# Mutating a nanobody against Ecdysone-induced gene 71Ea

Our target is Ecdysone-induced gene 71Ea, from Sophophora.

Target sequence: MRLKTVLTIFFAISLTLVAGQDRDCDELARRCESCVRRLNNTIDRDLPLFNRECRQRTELSWRWRNVGRCELSKLNCLGWQSPMNCEDIAMRAGMERRRT

Starting nanobody, numbered sequentially along the chain: QVQLQESGGGLVQAGGSLRLSCTTSGFTFIPFTMSWFRQAPGEEREFVGAIRVFDGRTDYADSVKGRFTISRDNAKNTFYLQMNSLKTEDTAVYYCAASNKFGFRMVKESYYDYWGQGTQVTVSS

Backbone model:
């Protein structure tokens, strides 16, 4: 492998590593989807109590969209150093803000 | 008003077991995260473990993994710390805590807004 080819591969690998934090959370979500499909537990997948609570807590500010386990795991991964409440989740999931 | 009350502390021989309870009241919301911390004399308060209330996922400090188990009674406002294979270095005041948040690792005291008064656990050799 020529030196120029090695350097090109090295730079591509480095760029992947620099952007890898967001990619790592996408990979977490994909692994979660695989595991959730195998377990086939709809309550654990759909989080009905969590979504009911967060819909109620945000009803004045957000049009709550239900969030599944794997999307929640991804949002948790992206929130790395910053714990999240229901309003934070609505914002990170791109839910619609209510007008007023 | 929000209250957390620990119970079940006491004196136990090394190698023994003890179960702590934390009873919660006065919350206007269901906490997302419940945790245990402990503080030995002259040391800072340290994370022991946490449970995410809505899905039951647990996280533990390395020093207690495999020996301690956090659980919650779905029918009561109570969560537990089962401590097995106790060591003298587990001697501390144990605190329960609650948060309306969850996140990657809920290991910092500042993540928790509600605290109990603590219960003493003493492990004798």
């Amino acid at each position: 492998m020529r030196l120029k080819t090695v350097l090109t591969i090295f730079f591509a690998i480095s760029l992947t590593l620099v952007a890898g934090q967001d990619r790592d959370c996408d990979e977490l979500a994909r692994r979660c989807e695989s595991c959730v499909r195998r377990l086939n537990n709809t309550i654990d997948r759909d989080l009905p109590l969590f979504n009911r609570e967060c819909r109620q807590r945000t009803e004045l500010s957000w049009r709550w969209r239900n969030v599944g386990r794997c999307e929640l795991s991804k949002l948790n991964c992206l929130g790395w150093q910053s714990p999240m409440n229901c309003e934070d989740i609505a914002m990170r999931a791109g839910m619609e803000r209510r007008r007023t | 008003q929000v209250q957390l009350q620990e119970s079940g502390g006491g004196l136990v021989q090394a190698g023994g077991s003890l179960r702590l309870s934390c009873t919660t009241s006065g919350f206007t919301f269901i906490p997302f995260t419940m945790s245990w911390f402990r503080q030995a004399p002259g040391e800072e308060r340290e994370f022991v473990g946490a449970i995410r209330v809505f899905d039951g996922r647990t996280d533990y400090a390395d020093s207690v993994k495999g020996r301690f188990t956090i659980s919650r009674d779905n029918a009561k406002n109570t969560f537990y710390l089962q401590m097995n294979s106790l060591k003298t270095e587990d001697t501390a005041v144990y605190y329960c805590a609650a948060s309306n948040k969850f996140g990657f690792r809920m290991v910092k005291e500042s993540y928790y807004d509600y605290w109990g008064q603590g219960t003493q656990v003493t492990v004798s050799s």

Every structure and every change in binding we discuss is computed, not measured.

Step 1. We begin with Phe32 to Val and Tyr111 to Thr. Phe32 rests against target Phe50, Cys54, Asn85 and Cys86, and Tyr111 against target Pro83. Introducing these mutations is predicted to lower binding sharply. No reliable complex emerges, so we can only suspect that one or both rings are missed.

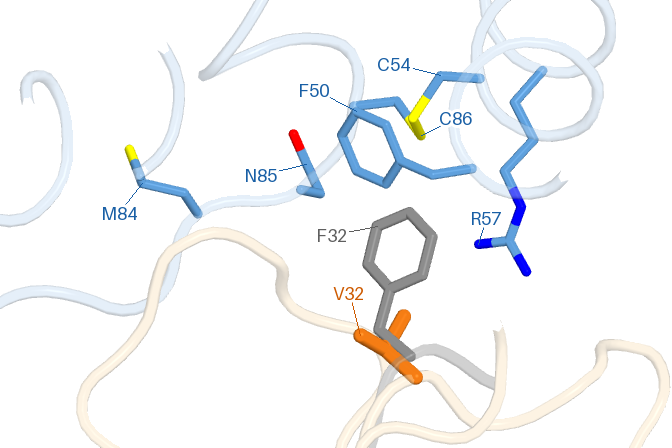
Phe32 to Val near target Phe50, Cys54 and Cys86, with the old side chain gray, the new one orange and target residues blue. Here and below, any dashes link polar atoms that lie close in one sampled model; the discussion ignores those that don't recur across predictions.

Step 2. We change Phe29 to Arg and Lys101 to Tyr. Phe29 touches target Arg57, while Lys101 lies along target Pro83, Met84 and Asn85. The predicted outcome is an improvement, and this becomes the parent, the design we build on. Tyr101 keeps those contacts and hydrogen-bonds to Asn85, which may outweigh placing the positive Arg29 against target Arg57.

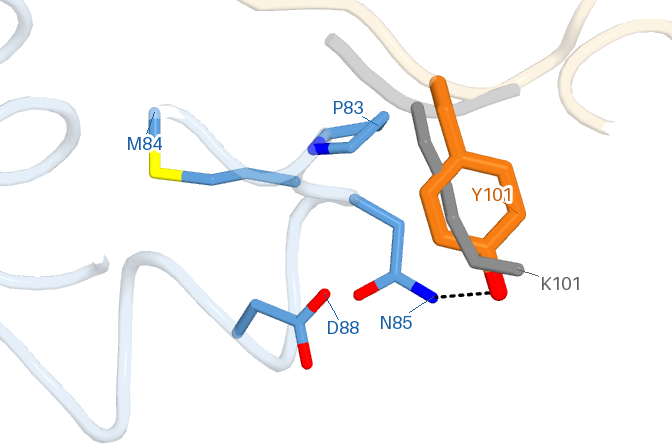
Lys101 to Tyr beside target Pro83, Met84 and Asn85.

Step 3. Next come Ile30 to Pro and Val107 to Pro. The backbone of Ile30 hydrogen-bonds to target Arg57; Val107 has no lasting partner. Once both are made, the binder is expected to grip more tightly, and we keep them. Pro30 retains the bond and Pro107 stays off the target. Contacts do not explain the gain, though proline might usefully stiffen a loop.

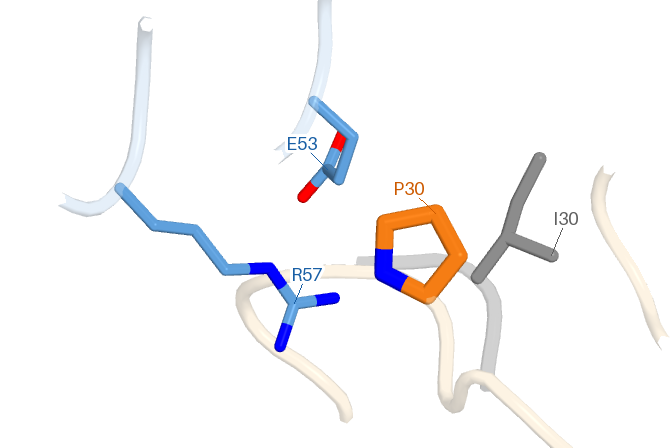
Ile30 to Pro near target Glu53 and Arg57.

Step 4. We try Met106 to Leu and Tyr111 to Phe, where both old residues lean on target Pro83. Afterward, the predicted affinity is much lower. The binder has no dependable placement; perhaps branched leucine fits less well than flexible methionine, or the tyrosine hydroxyl matters.

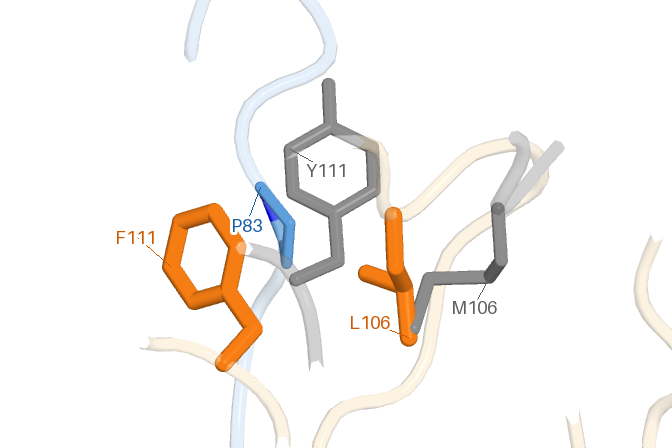
Met106 to Leu and Tyr111 to Phe around target Pro83.

Step 5. Now take Arg52 to Gly and Asn100 to Arg. Binder Arg52 sits near target Arg69, and Asn100 grazes target Arg57 and Asn85. Introducing the pair is predicted to raise binding, giving us a new parent. Neither new residue holds a steady contact. Binder Asp55 and Phe104 gain backbone hydrogen bonds to target Arg69 and Asn76, respectively, while binder Arg29 loses a hydrogen bond to target Gln56 and binder Arg57 a salt bridge to target Asp44. Relief of charge repulsion is a plausible contributor.

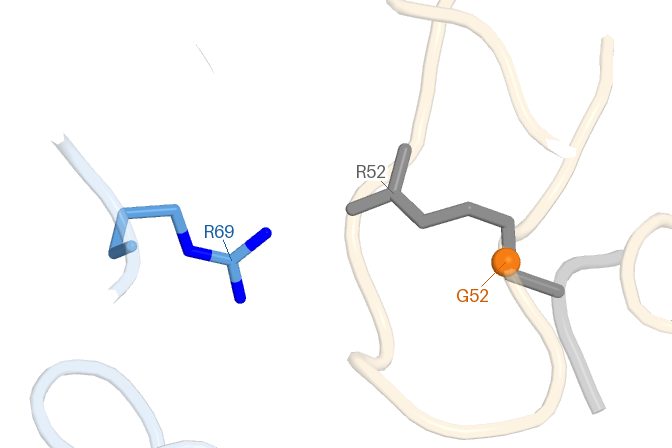
Binder Arg52 to Gly beside target Arg69.

Step 6. We change Arg29 to Lys and Phe54 to Leu. Arg29 touches target Arg57; Phe54 covers target Leu49, Phe50 and Glu53, bonding backbone to backbone with Phe50. The modelled outcome is a decline, so the parent stays. Both replacements keep their neighbors, but Leu54 lacks the backbone bond, which the ring may help position.

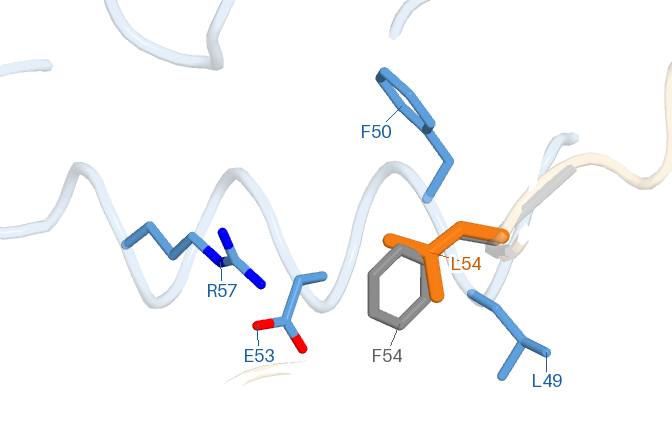
Phe54 to Leu near target Leu49, Phe50 and Glu53.

Step 7. Consider Phe104 to Ser and Tyr111 to Ser. Phe104 meets target Asn76 through packing and a backbone hydrogen bond, and Tyr111 covers target Pro83. With both made, the predicted grip is far looser than the parent's. Ser104 adds hydrogen bonds to target Asn76 and Gln81, but Ser111 hardly reaches Pro83. The polar bonds apparently cannot repay the lost packing.

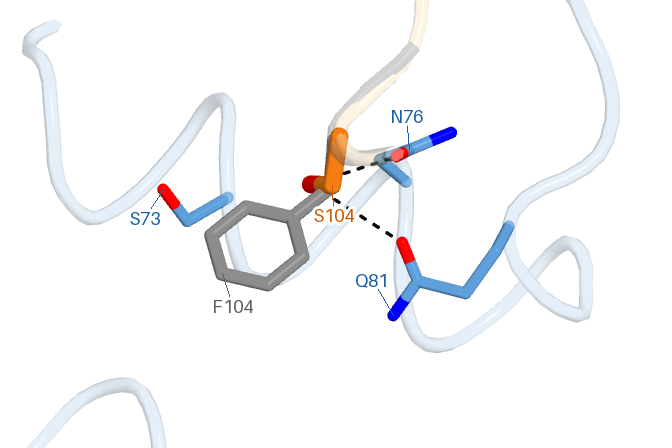
Phe104 to Ser near target Ser73, Asn76 and Gln81.

Step 8. We try Arg105 to Ser and Tyr111 to Phe. Arg105 only brushes target Asn76 and Gln81, while Tyr111 sits on target Pro83. Afterward, the computed affinity is about the same, and we retain the parent. Ser105 remains peripheral and Phe111 still covers Pro83. The hydroxyl looks dispensable, which casts suspicion on Leu106 in step 4.

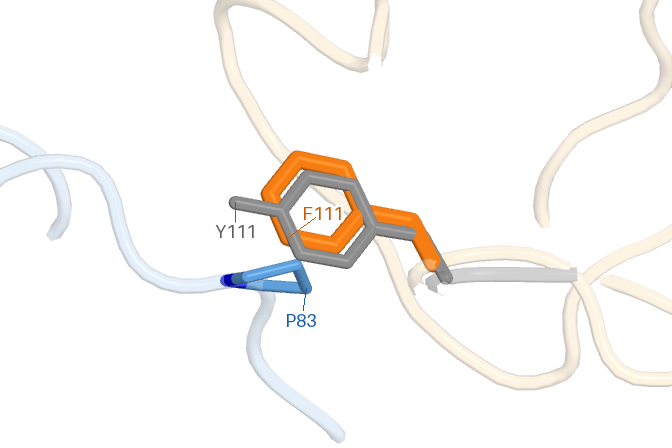
Tyr111 to Phe beside target Pro83.

Step 9. Next are Arg29 to Leu and Tyr101 to Asn. Arg29 adjoins target Arg57, and Tyr101 spans target Pro83 to Asn85. Introducing them is predicted to weaken binding greatly. No convincing arrangement is found. Asparagine may be too small to cover that stretch, but we cannot separate its effect from leucine's.

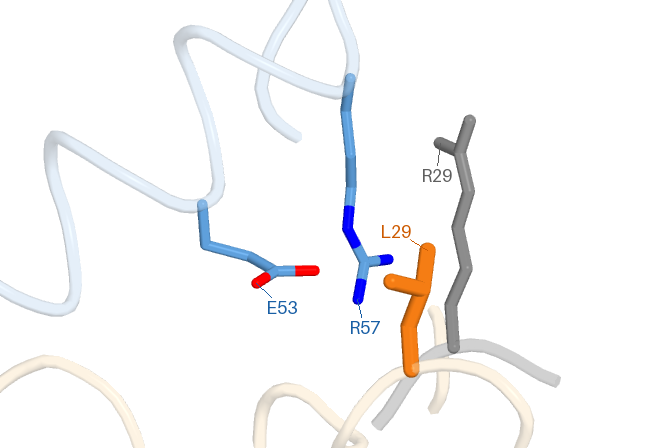
Arg29 to Leu, overlaid on the parent's pose near target Glu53 and Arg57.

Step 10. We change Phe104 to Ala and Tyr111 to Val, replacing rings that touch target Asn76 and Pro83, respectively. The predicted outcome is essentially no change, so the parent stands. Ala104 meets target Trp80 and Val111 holds Pro83, while neighboring contacts rearrange. Compared with the serines of step 7, this suggests that nonpolar contact matters more here than aromatic rings.

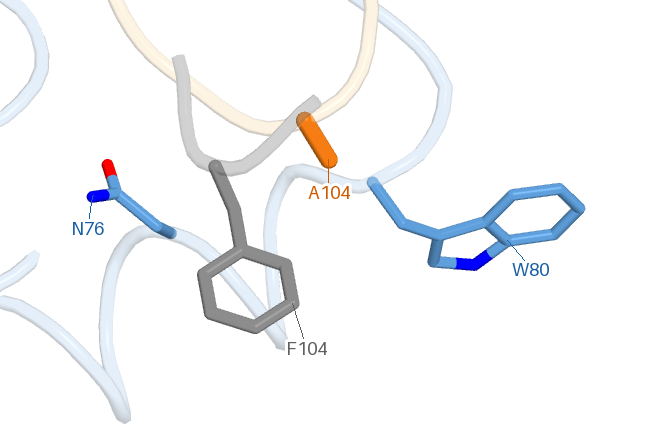
Phe104 to Ala near target Asn76 and Trp80, with the parent overlaid on the new pose.

Step 11. Now take Phe54 to Ile and Asp55 to Tyr. Phe54 lies on target Leu49, Phe50 and Glu53, and Asp55 forms a salt bridge with target Arg69. Once mutated, the binder is expected to grip more loosely. Tyr55 hydrogen-bonds to the target backbone at Leu47, Leu49 and Phe50, but the salt bridge disappears, as does the backbone bond from binder position 54. Those losses, with others nearby, probably outweigh the gains.

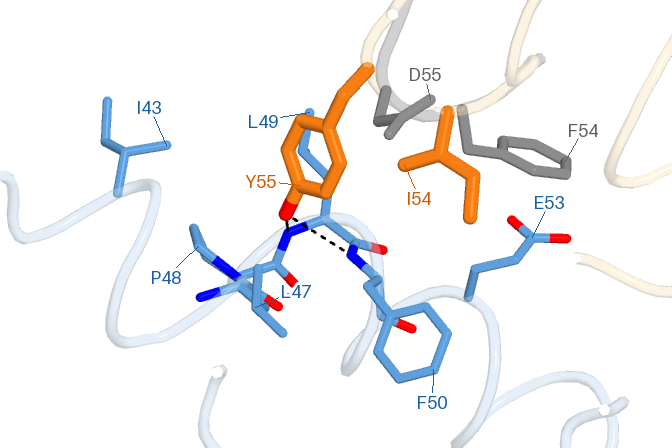
Phe54 to Ile and Asp55 to Tyr near target Leu47, Leu49 and Phe50, with the parent overlaid on the new pose.

Step 12. We try Arg29 to Pro and Tyr111 to Asp, at positions touching target Arg57 and Pro83, respectively. Afterward, the modelled affinity is far lower, with no trustworthy complex to inspect. A charge would suit the nonpolar ring of Pro83 poorly, although the new proline could also distort its loop.

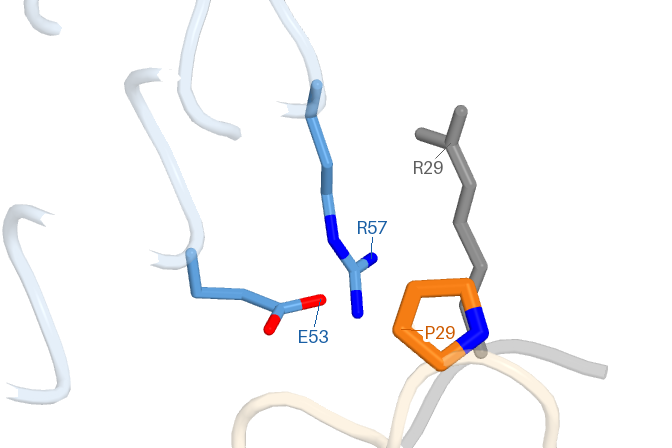
Arg29 to Pro, overlaid on the parent's pose near target Glu53 and Arg57.

Step 13. Consider Phe32 to Tyr and Phe102 to Arg. Phe32 contacts target Phe50, Cys54, Arg57 and Cys86; Phe102 contacts target Phe50, Leu72 and Met84. Introducing both is predicted to reduce binding severely. The new geometry is uncertain, but either a hydroxyl or a charge could be costly to bury in this largely hydrophobic patch.

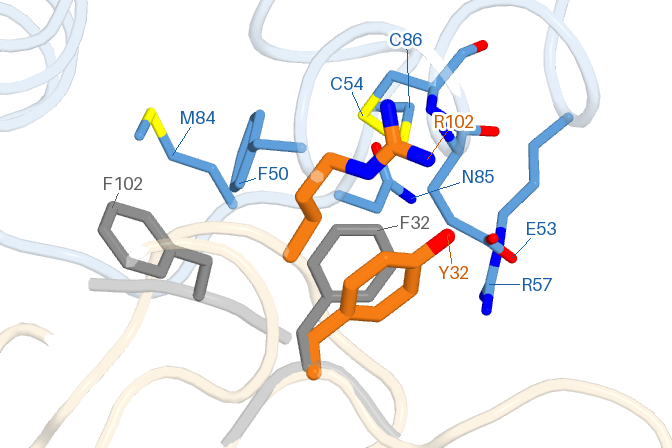
Phe32 to Tyr and Phe102 to Arg, overlaid on the parent's pose near target Phe50, Cys54 and Met84.

Step 14. We change Phe102 to Tyr and Arg105 to Ser. Phe102 nestles among target Phe50, Leu72 and Met84, while Arg105 skims target Asn76 and Gln81. The computed outcome is no real change, and the parent remains. Tyr102 keeps Phe50, Leu72 and a backbone bond to Met84, so a similar ring seems sufficient.

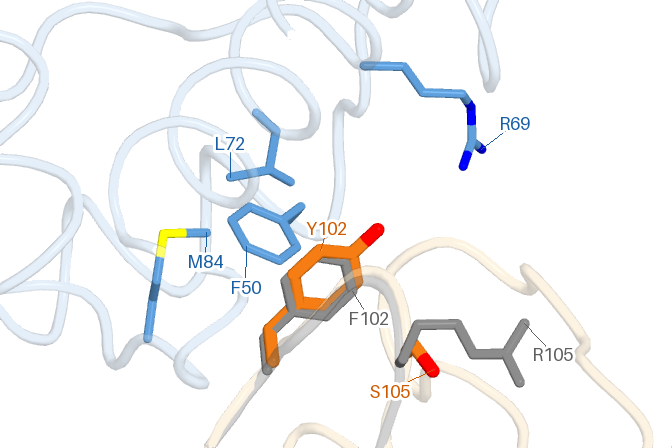
Phe102 to Tyr and Arg105 to Ser, with target Phe50, Leu72 and Met84.

Step 15. Next come Arg29 to Lys and Pro30 to Arg. Both old residues engage target Arg57, Pro30 through its backbone. With these in place, the predicted grip roughly matches that of the parent, which we keep. Both contacts persist. Lysine seems acceptable, pointing toward Leu54 as the trouble in step 6.

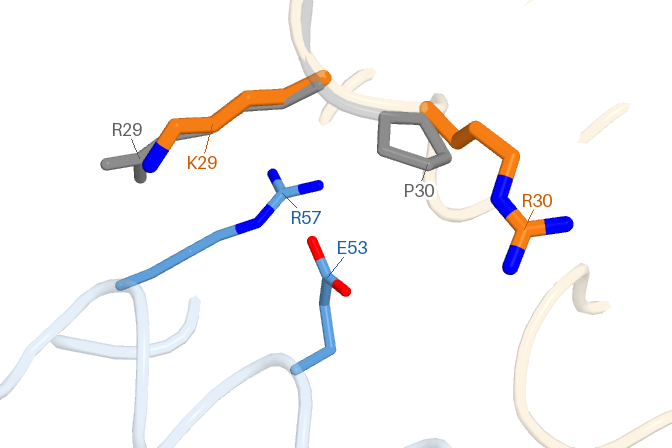
Arg29 to Lys and Pro30 to Arg near target Glu53 and Arg57.

Step 16. We try Phe32 to Asn and Phe104 to Trp. Phe32 occupies the patch around target Phe50 and Cys54, and Phe104 touches target Asn76. Afterward, the expected affinity is much lower, and the binder's position is unresolved. Asparagine probably suits that oily patch badly, though tryptophan's bulk may contribute.

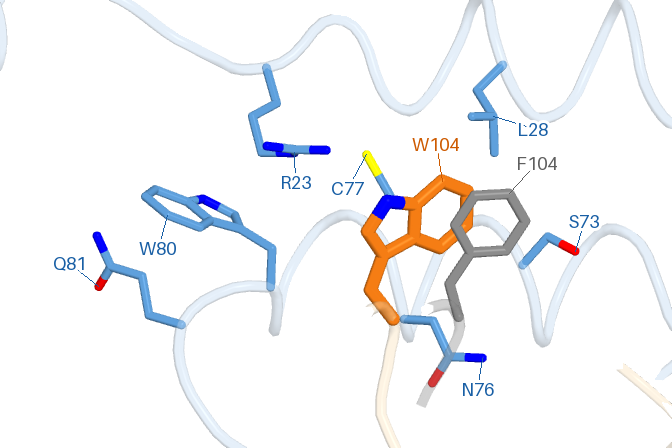
Phe104 to Trp near target Asn76, Trp80 and Gln81.

Step 17. Now take binder Arg57 to Gln and Tyr111 to Phe. The arginine grazes target Arg69, and the tyrosine rests on target Pro83. Introducing them is predicted to leave binding intact, and the parent stays. Phe111 keeps its contact, while Gln57 and Arg29 gain hydrogen bonds to target Arg69 and Gln56, respectively. Such bonds may merely replace bonds to water.

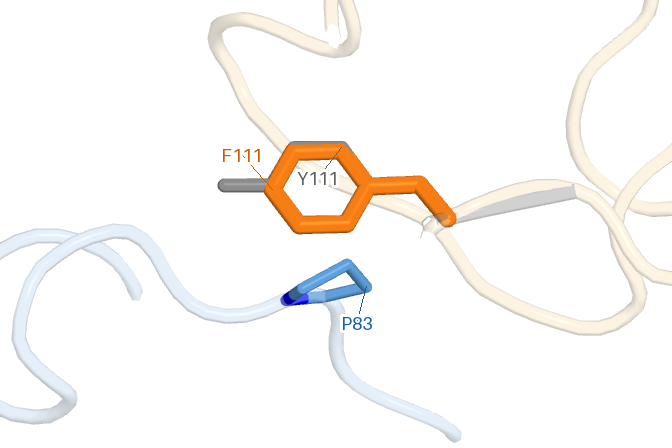
Tyr111 to Phe beside target Pro83, with the parent overlaid on the new pose.

Step 18. We change Phe54 to Trp and Arg105 to Asn. Phe54 covers target Leu49, Phe50 and Glu53; Arg105 lightly touches target Asn76 and Gln81. The predicted outcome is a decline. Asn105 stays marginal, while Trp54 keeps the packing but loses the backbone bond to Phe50, as leucine and isoleucine do. Shape seems to matter here.

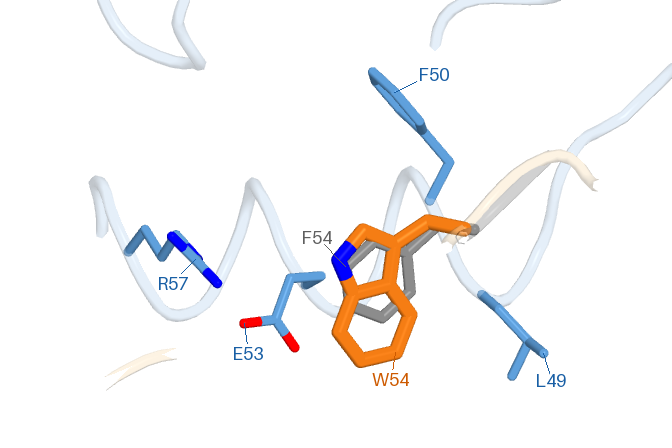
Phe54 to Trp near target Leu49, Phe50 and Glu53.

Our best design therefore comes from step 5, and its predicted binding is far better than at the start. It carries Phe29 to Arg, Ile30 to Pro, Arg52 to Gly, Asn100 to Arg, Lys101 to Tyr and Val107 to Pro.

Final sequence: QVQLQESGGGLVQAGGSLRLSCTTSGFTRPPFTMSWFRQAPGEEREFVGAIGVFDGRTDYADSVKGRFTISRDNAKNTFYLQMNSLKTEDTAVYYCAASRYFGFRMPKESYYDYWGQGTQVTVSS

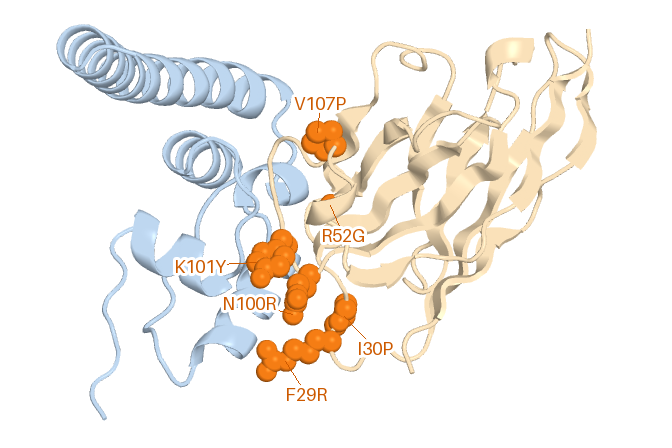
The final complex, with the target pale blue, the binder pale orange and the mutated side chains as orange spheres.

So what does this target want? Since the mutations come in pairs, each preference is an inference. The predictions favor hydrophobic rings at binder positions 32 and 102, against the patch around target Phe50, with phenylalanine at 32 and either phenylalanine or tyrosine at 102. They favor Phe54 with its backbone bond, and an acidic Asp55 facing target Arg69. Around target Pro83, they favor Tyr101, Met106 and a side chain at 111 that offers nonpolar surface, whether tyrosine, phenylalanine or valine.

Binder positions 30, 57 and 105 appear more forgiving, 29 accepts arginine or lysine, and 104 can take alanine. The predictions argue against replacing Phe32 or Phe54, putting small polar residues at 101 or 111, burying a charge at 102, or leaving a positive charge at binder position 52. Throughout, they favor preserving this packing over trading it for extra hydrogen bonds.